Student: What surface does this nanobody cover? The target is an amino acid transporter from Phenylobacterium.

Target sequence: MVKSAINADLAATLDLVAAGCAGLRDDWWVFGGAGMALAGAPGLSPPDVDLIVSERDAAQLIALWNAQLETGGASPLFRSKIFAKADIGPLPVEIMAGFEVREPHGWSPVWPSTRQAVERPGGTLFIPTPAEQAQICRRFGRPKDLARLPALEALI

Starting nanobody: QLQLVESGGGLVQAGGSMRLSCAASRNIAESEMGWHRQAPGKQRELVAKIDVDITNYADSVKGRFTISRDNTKNTVYLQMNSLKVEDTAVYYCAAHYGMQGHKYWGQGTQVTVSS

The two are predicted to dock like this:
Amino acid sequence: MVKSAINADLAATLDLVAAGCAGLRDDWWVFGGAGMALAGAPGLSPPDVDLIVSERDAAQLIALWNAQLETGGASPLFRSKIFAKADIGPLPVEIMAGFEVREPHGWSPVWPSTRQAVERPGGTLFIPTPAEQAQICRRFGRPKDLARLPALEALI
Amino acid sequence: QLQLVESGGGLVQAGGSMRLSCAASRNIAESEMGWHRQAPGKQRELVAKIDVDITNYADSVKGRFTISRDNTKNTVYLQMNSLKVEDTAVYYCAAHYGMQGHKYWGQGTQVTVSS
């Protein structure tokens, strides 16, 4: 049996995230490389933990974690209504509300339609299913997103 | 904070070769990395970029320069061959780091190509 090993820094950060997010009022997800690692994708060493949350839950996490709002920063592909960074553990945690991706017809929300629980010592985390994470990678279309597809598709 | 430190610059004769290195203080395996340059009196321009294994080059350096990375060392390289006097510039390493793509820059390394 092959299980993805989550390295010590990611594991410690995810457990703190689980604990802090336990009181959130809306659906939320661990996303990006950390979300793929939680789904079981092997060989990932994500440099941070990305969270997709509602606007009111973002405000709650910013207060809880004393997170720093990030303004500016040019990205032709992504934007968020709220973007903040928290240093609660070994890896930085990025908080995103109103997260959108640029598509040919304009900006589109990235708000997952699936939600899968992953249990850890620090509590429950939520991720999109491997199938939905793969669909999102196709929407983003960057070389790094497309490189993730084989590992995600093997989990479906 | 991501820190980027360039090395390997210096003086080289036209037609020669040189390799630049950019050491990153954090894991850059998932970052778009690039090299830019700025000649005196000119604007900074993109030279090469790499995202995973996909590379892009400015027309002026295609076939002469190669960008690569070693993720185990968190290091990006620029191999510069067949150097021309017009390649003389300060070369900067750049990264788009994190989901929102904040851009980070190194302090630069001088490359001087003598005729």

Tutor: It covers strands bearing hydrophobic side chains, neighbouring loops and a helical patch with basic residues. Every structure and outcome here is computed, and none is confirmed by experiment. Numbering is sequential along each chain, with no antibody scheme.

Student: In the binder's CDR1, Ser31 only grazes target Lys144. What does Ser31Tyr do?

Tutor: Predicted binding is much stronger, making this mutant the running best. The ring rests on target Pro47, a pairing that probably outweighs binder Val52 losing contact with target Ala147.

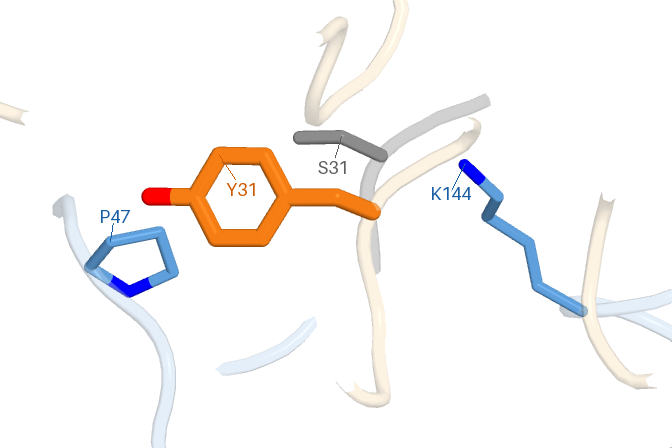
Ser31Tyr beside target Pro47 and Lys144, with the old side chain gray, the new one orange and target residues blue. In every panel, a dashed line is a polar contact in that particular model; the text counts only contacts that most of the models share.

Student: Gln100 in CDR3 touches target Phe78, Arg79 and Phe83 and hydrogen-bonds to Ser80. What about Gln100Val?

Tutor: It ranks far lower. No reliable bound structure emerges, so contacts cannot explain why.

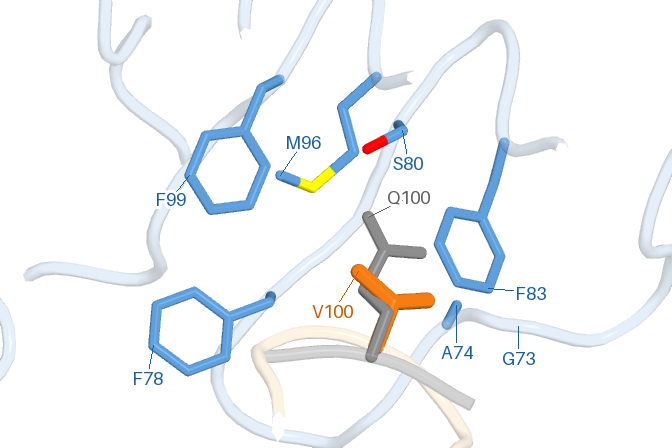
Gln100Val with target Phe78, Ser80 and Phe83.

Student: And Gln100Gly, removing that same side chain?

Tutor: The ranking hardly moves. Glycine just brushes target Ser75 and Phe83, suggesting that glutamine's hydrogen bonds bring little net benefit.

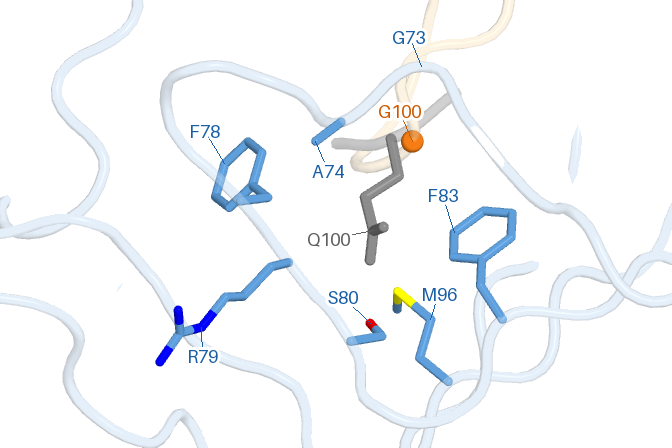
Gln100Gly with target Phe78, Arg79, Ser80 and Phe83.

Student: How does Gln100Tyr fare there?

Tutor: It is a poorer predicted binder. Tyrosine still bonds to target Ser80 and also reaches Gly73, Ala74, Met96 and Phe99, so its broader contacts leave the decline unexplained.

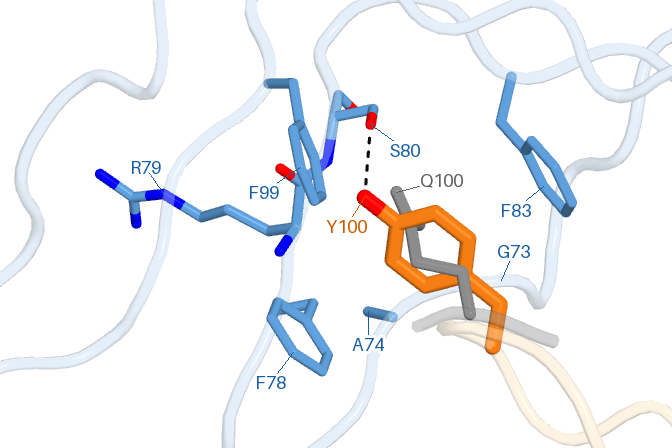
Gln100Tyr with target Gly73, Ala74, Ser80 and Phe99.

Student: Binder Glu30 bonds to the backbone of target Ser45 and forms a salt bridge with Arg148, while binder His96 skims target Lys144. What of Glu30Met with His96Leu?

Tutor: The predicted effect is negative. Methionine lies along target Leu44, Ser45 and Pro46, and leucine makes no lasting contact. The lost salt bridge may be responsible, though neither substitution is isolated.

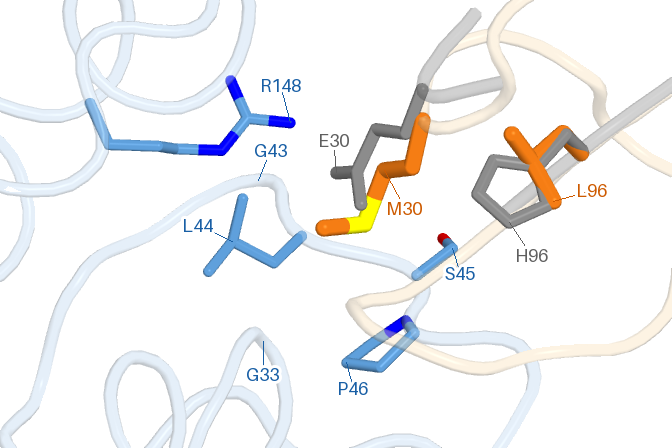
Glu30Met and His96Leu with target Leu44, Ser45, Pro46 and Arg148.

Student: Binder Tyr97 lies against target Pro46, Pro47 and Asp48 and hydrogen-bonds to Arg148; binder Gly101 has no consistent partner. What about Tyr97Gly with Gly101Asp?

Tutor: That mutant comes out far behind in the prediction. The glycine only grazes target Lys144, the aspartate only Gly73, and contacts shift elsewhere. Removing the ring from the proline loop plausibly hurts, but the aspartate may contribute.

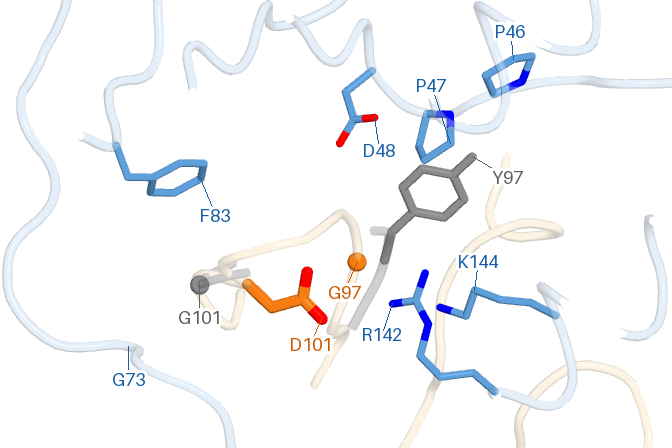
Tyr97Gly and Gly101Asp with target Pro46, Pro47, Asp48 and Gly73.

Student: Suppose that ring gives way to an acid, in Tyr97Glu alone?

Tutor: Predicted binding is much weaker, and the nanobody's placement is uncertain. Glutamate presumably covers the prolines poorly and may repel target Asp48.

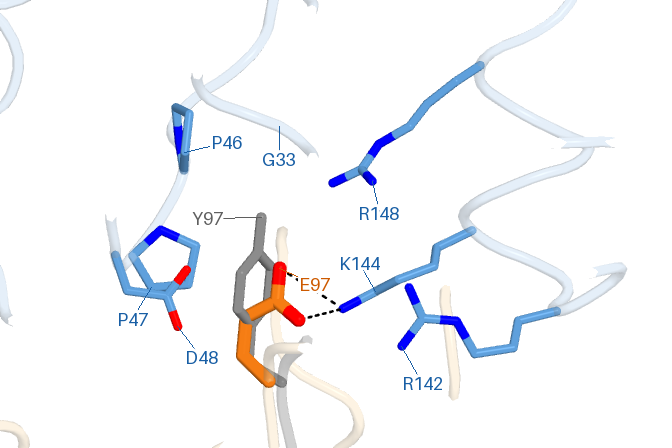
Tyr97Glu with target Pro46, Pro47 and Asp48.

Student: What about His96Ser with Gln100Ser, replacing the residues by target Lys144 and Ser80?

Tutor: Predicted binding is essentially unchanged. Binder Ser96 still skims target Lys144, and binder Ser100 touches target Phe83. Again the bonds to Ser80 look dispensable.

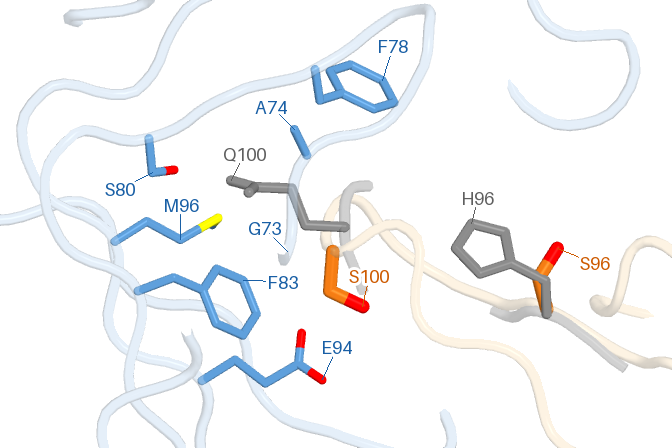
His96Ser and Gln100Ser with target Phe78, Ser80 and Phe83.

Student: Tyr97Phe removes the hydroxyl from the residue bonding to target Arg148. What follows?

Tutor: It ranks lower. The ring keeps target Pro47 and Asp48 but loses Pro46 and that hydrogen bond. The drop is smaller than with glutamate, suggesting that both ring and hydroxyl contribute.

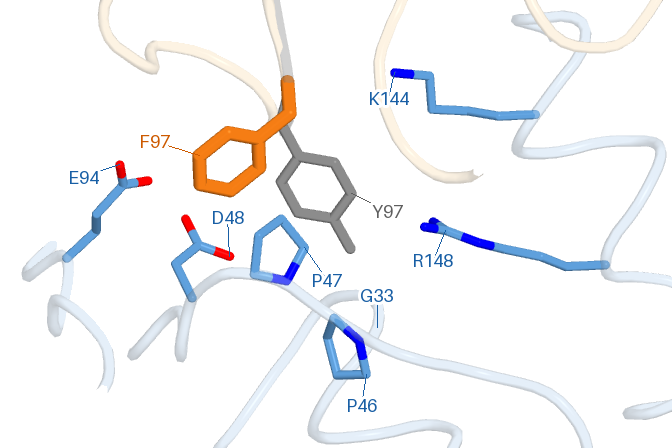
Tyr97Phe with target Pro46, Pro47, Asp48 and Arg148.

Student: In CDR2, Val52 sits against target Pro143 and Lys144. What does Val52Gly do?

Tutor: It gives a far poorer predicted binder, with no dependable bound arrangement. Glycine probably removes nonpolar cover from that helix and may loosen the binder's loop.

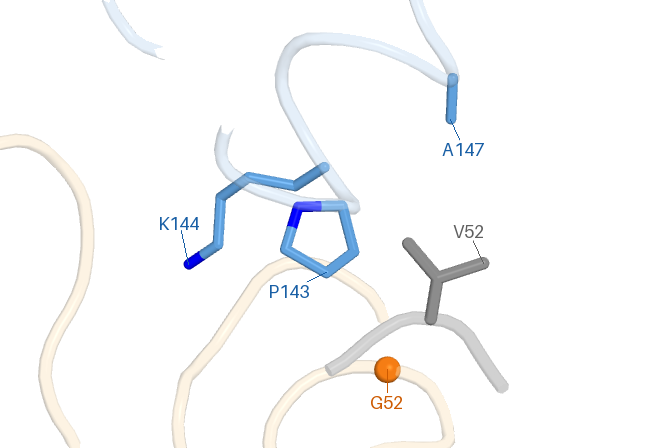
Val52Gly with target Pro143, Lys144 and Ala147.

Student: Binder Met99 nestles among target Phe31, Asp50, Phe78, Met96, Phe99 and Phe140. And Met99Phe?

Tutor: It comes out ahead in the prediction and joins Ser31Tyr in the running best. It keeps those neighbours, adds target Gly32 and Arg142, and bonds through its backbone to Ser75. A rigid ring likely fills this aromatic pocket better.

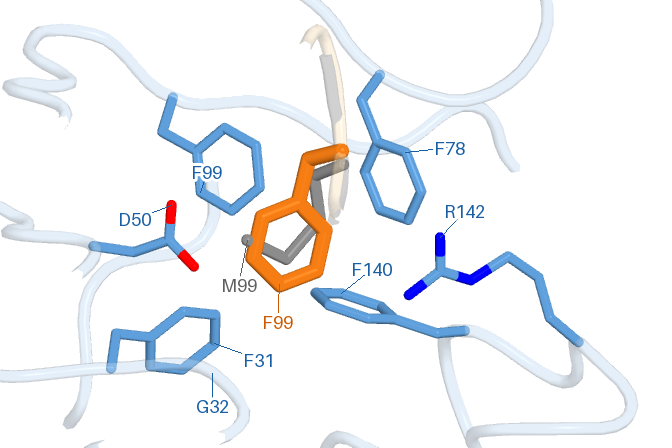
Met99Phe with target Phe31, Phe78, Phe99 and Phe140.

Student: Binder Tyr97 still covers the proline loop, and Gln100 meets target Arg79, Ser80 and Phe83. What about Tyr97Arg with Gln100Ile?

Tutor: The predicted effect is strongly negative. Arginine forms a salt bridge with target Asp48, and isoleucine lies among Phe78, Phe83 and Phe99, while binder Glu30 and Asp51 lose bonds to the target backbone. Losing the ring may matter again, but either substitution could be responsible.

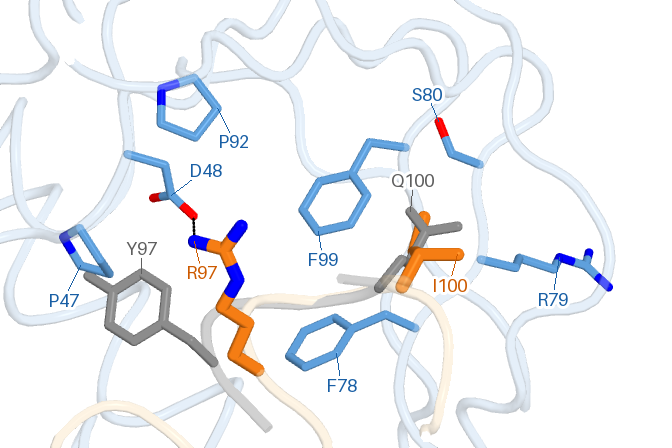
Tyr97Arg and Gln100Ile with target Pro47, Asp48, Phe78 and Ser80.

Student: Binder Ile54 touches target Pro143. What if Ile54Val accompanies Gln100Arg, replacing the glutamine by target Ser80?

Tutor: Predicted binding is stronger, and both enter the running best. Valine keeps Pro143, while arginine leans on target Phe83 and forms a salt bridge with Glu70, although binder Phe99 loses target Ser75 and Arg142. The charge pair is a plausible cause, but valine's share is unknown.

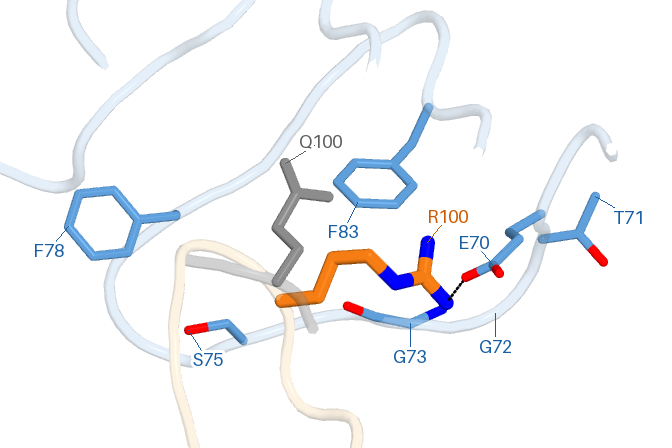
Gln100Arg with target Glu70, Ser75 and Phe83.

Student: The backbone of binder Gly98 bonds to target Arg142, and binder Phe99 occupies the aromatic pocket. What about Gly98Tyr with Phe99Lys?

Tutor: This mutant ranks far lower and has no trustworthy bound structure. Burying a charge could be costly, as could crowding the glycine's position; the two cannot be separated.

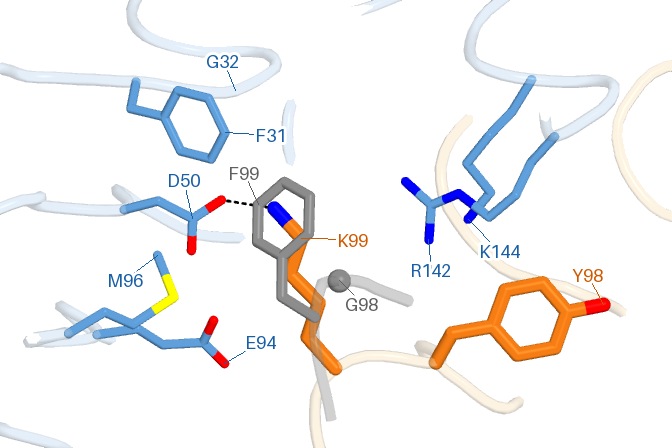
Gly98Tyr and Phe99Lys with target Phe31, Asp50, Met96 and Arg142.

Student: Binder Arg100 now meets target Glu70 and Phe83. How does Arg100Tyr compare?

Tutor: It falls behind in the prediction. Tyrosine spreads over target Gly73, Ala74 and nearby aromatics and bonds to Ser80, which apparently does not make up for the salt bridge.

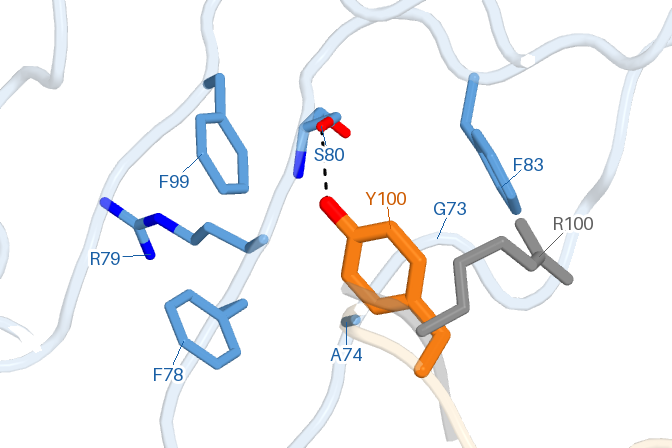
Arg100Tyr with target Gly73, Ala74, Ser80 and Phe83.

Student: And Val54Tyr with Arg100Leu, changing the partners of target Pro143 and Glu70?

Tutor: Predicted binding is far weaker. Tyrosine keeps Pro143 and leucine lies against the target's aromatics without a salt bridge. Binder Asp51 loses its contact with target Pro143, and Val52 its contact with Lys144, so both a disturbed CDR2 and the missing charge may count.

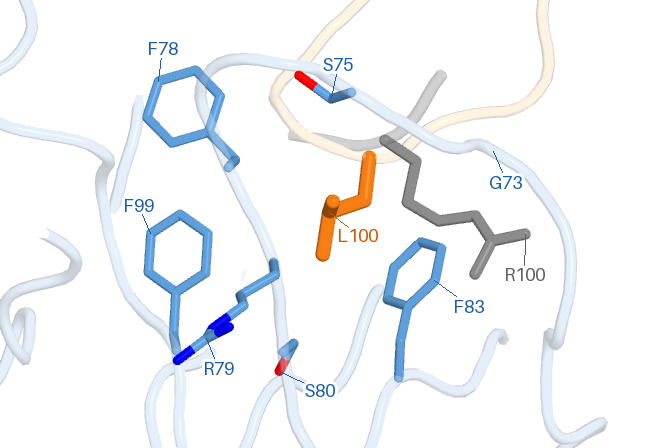
Arg100Leu with target Phe78, Phe83 and Phe99.

Student: Which mutant ranks highest overall?

Tutor: The one carrying Ser31Tyr, Ile54Val, Met99Phe and Gln100Arg. It is a far better predicted binder than the start, with a confidently modelled interface.

Its sequence: QLQLVESGGGLVQAGGSMRLSCAASRNIAEYEMGWHRQAPGKQRELVAKIDVDVTNYADSVKGRFTISRDNTKNTVYLQMNSLKVEDTAVYYCAAHYGFRGHKYWGQGTQVTVSS

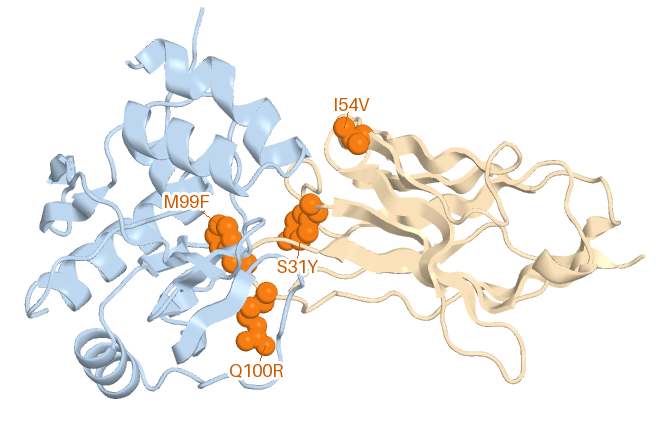
The final complex, with the target pale blue, the binder pale orange and side chains differing from the start as orange spheres.

Student: So what does this target want from a binder?

Tutor: The predictions favor aromatic rings: tyrosines at binder positions 31 and 97 against target Pro47, and phenylalanine at 99 in the hydrophobic pocket. They favor valine at binder 52 against the helix at target Pro143, with a modest aliphatic residue at 54 beside it. The best design also matches charges, pairing binder Glu30, Asp51 and Arg100 with target Arg148, Lys144 and Glu70 respectively, though Asp51 is never varied.

They disfavor replacing binder Tyr97, trimming Val52 to glycine, or combining a bulky 98 with a charged 99. At binder 100, glycine and serine appear tolerated, whereas valine and tyrosine rank lower, as do the double mutants containing isoleucine or leucine. Touching more of the target there does not by itself strengthen predicted binding.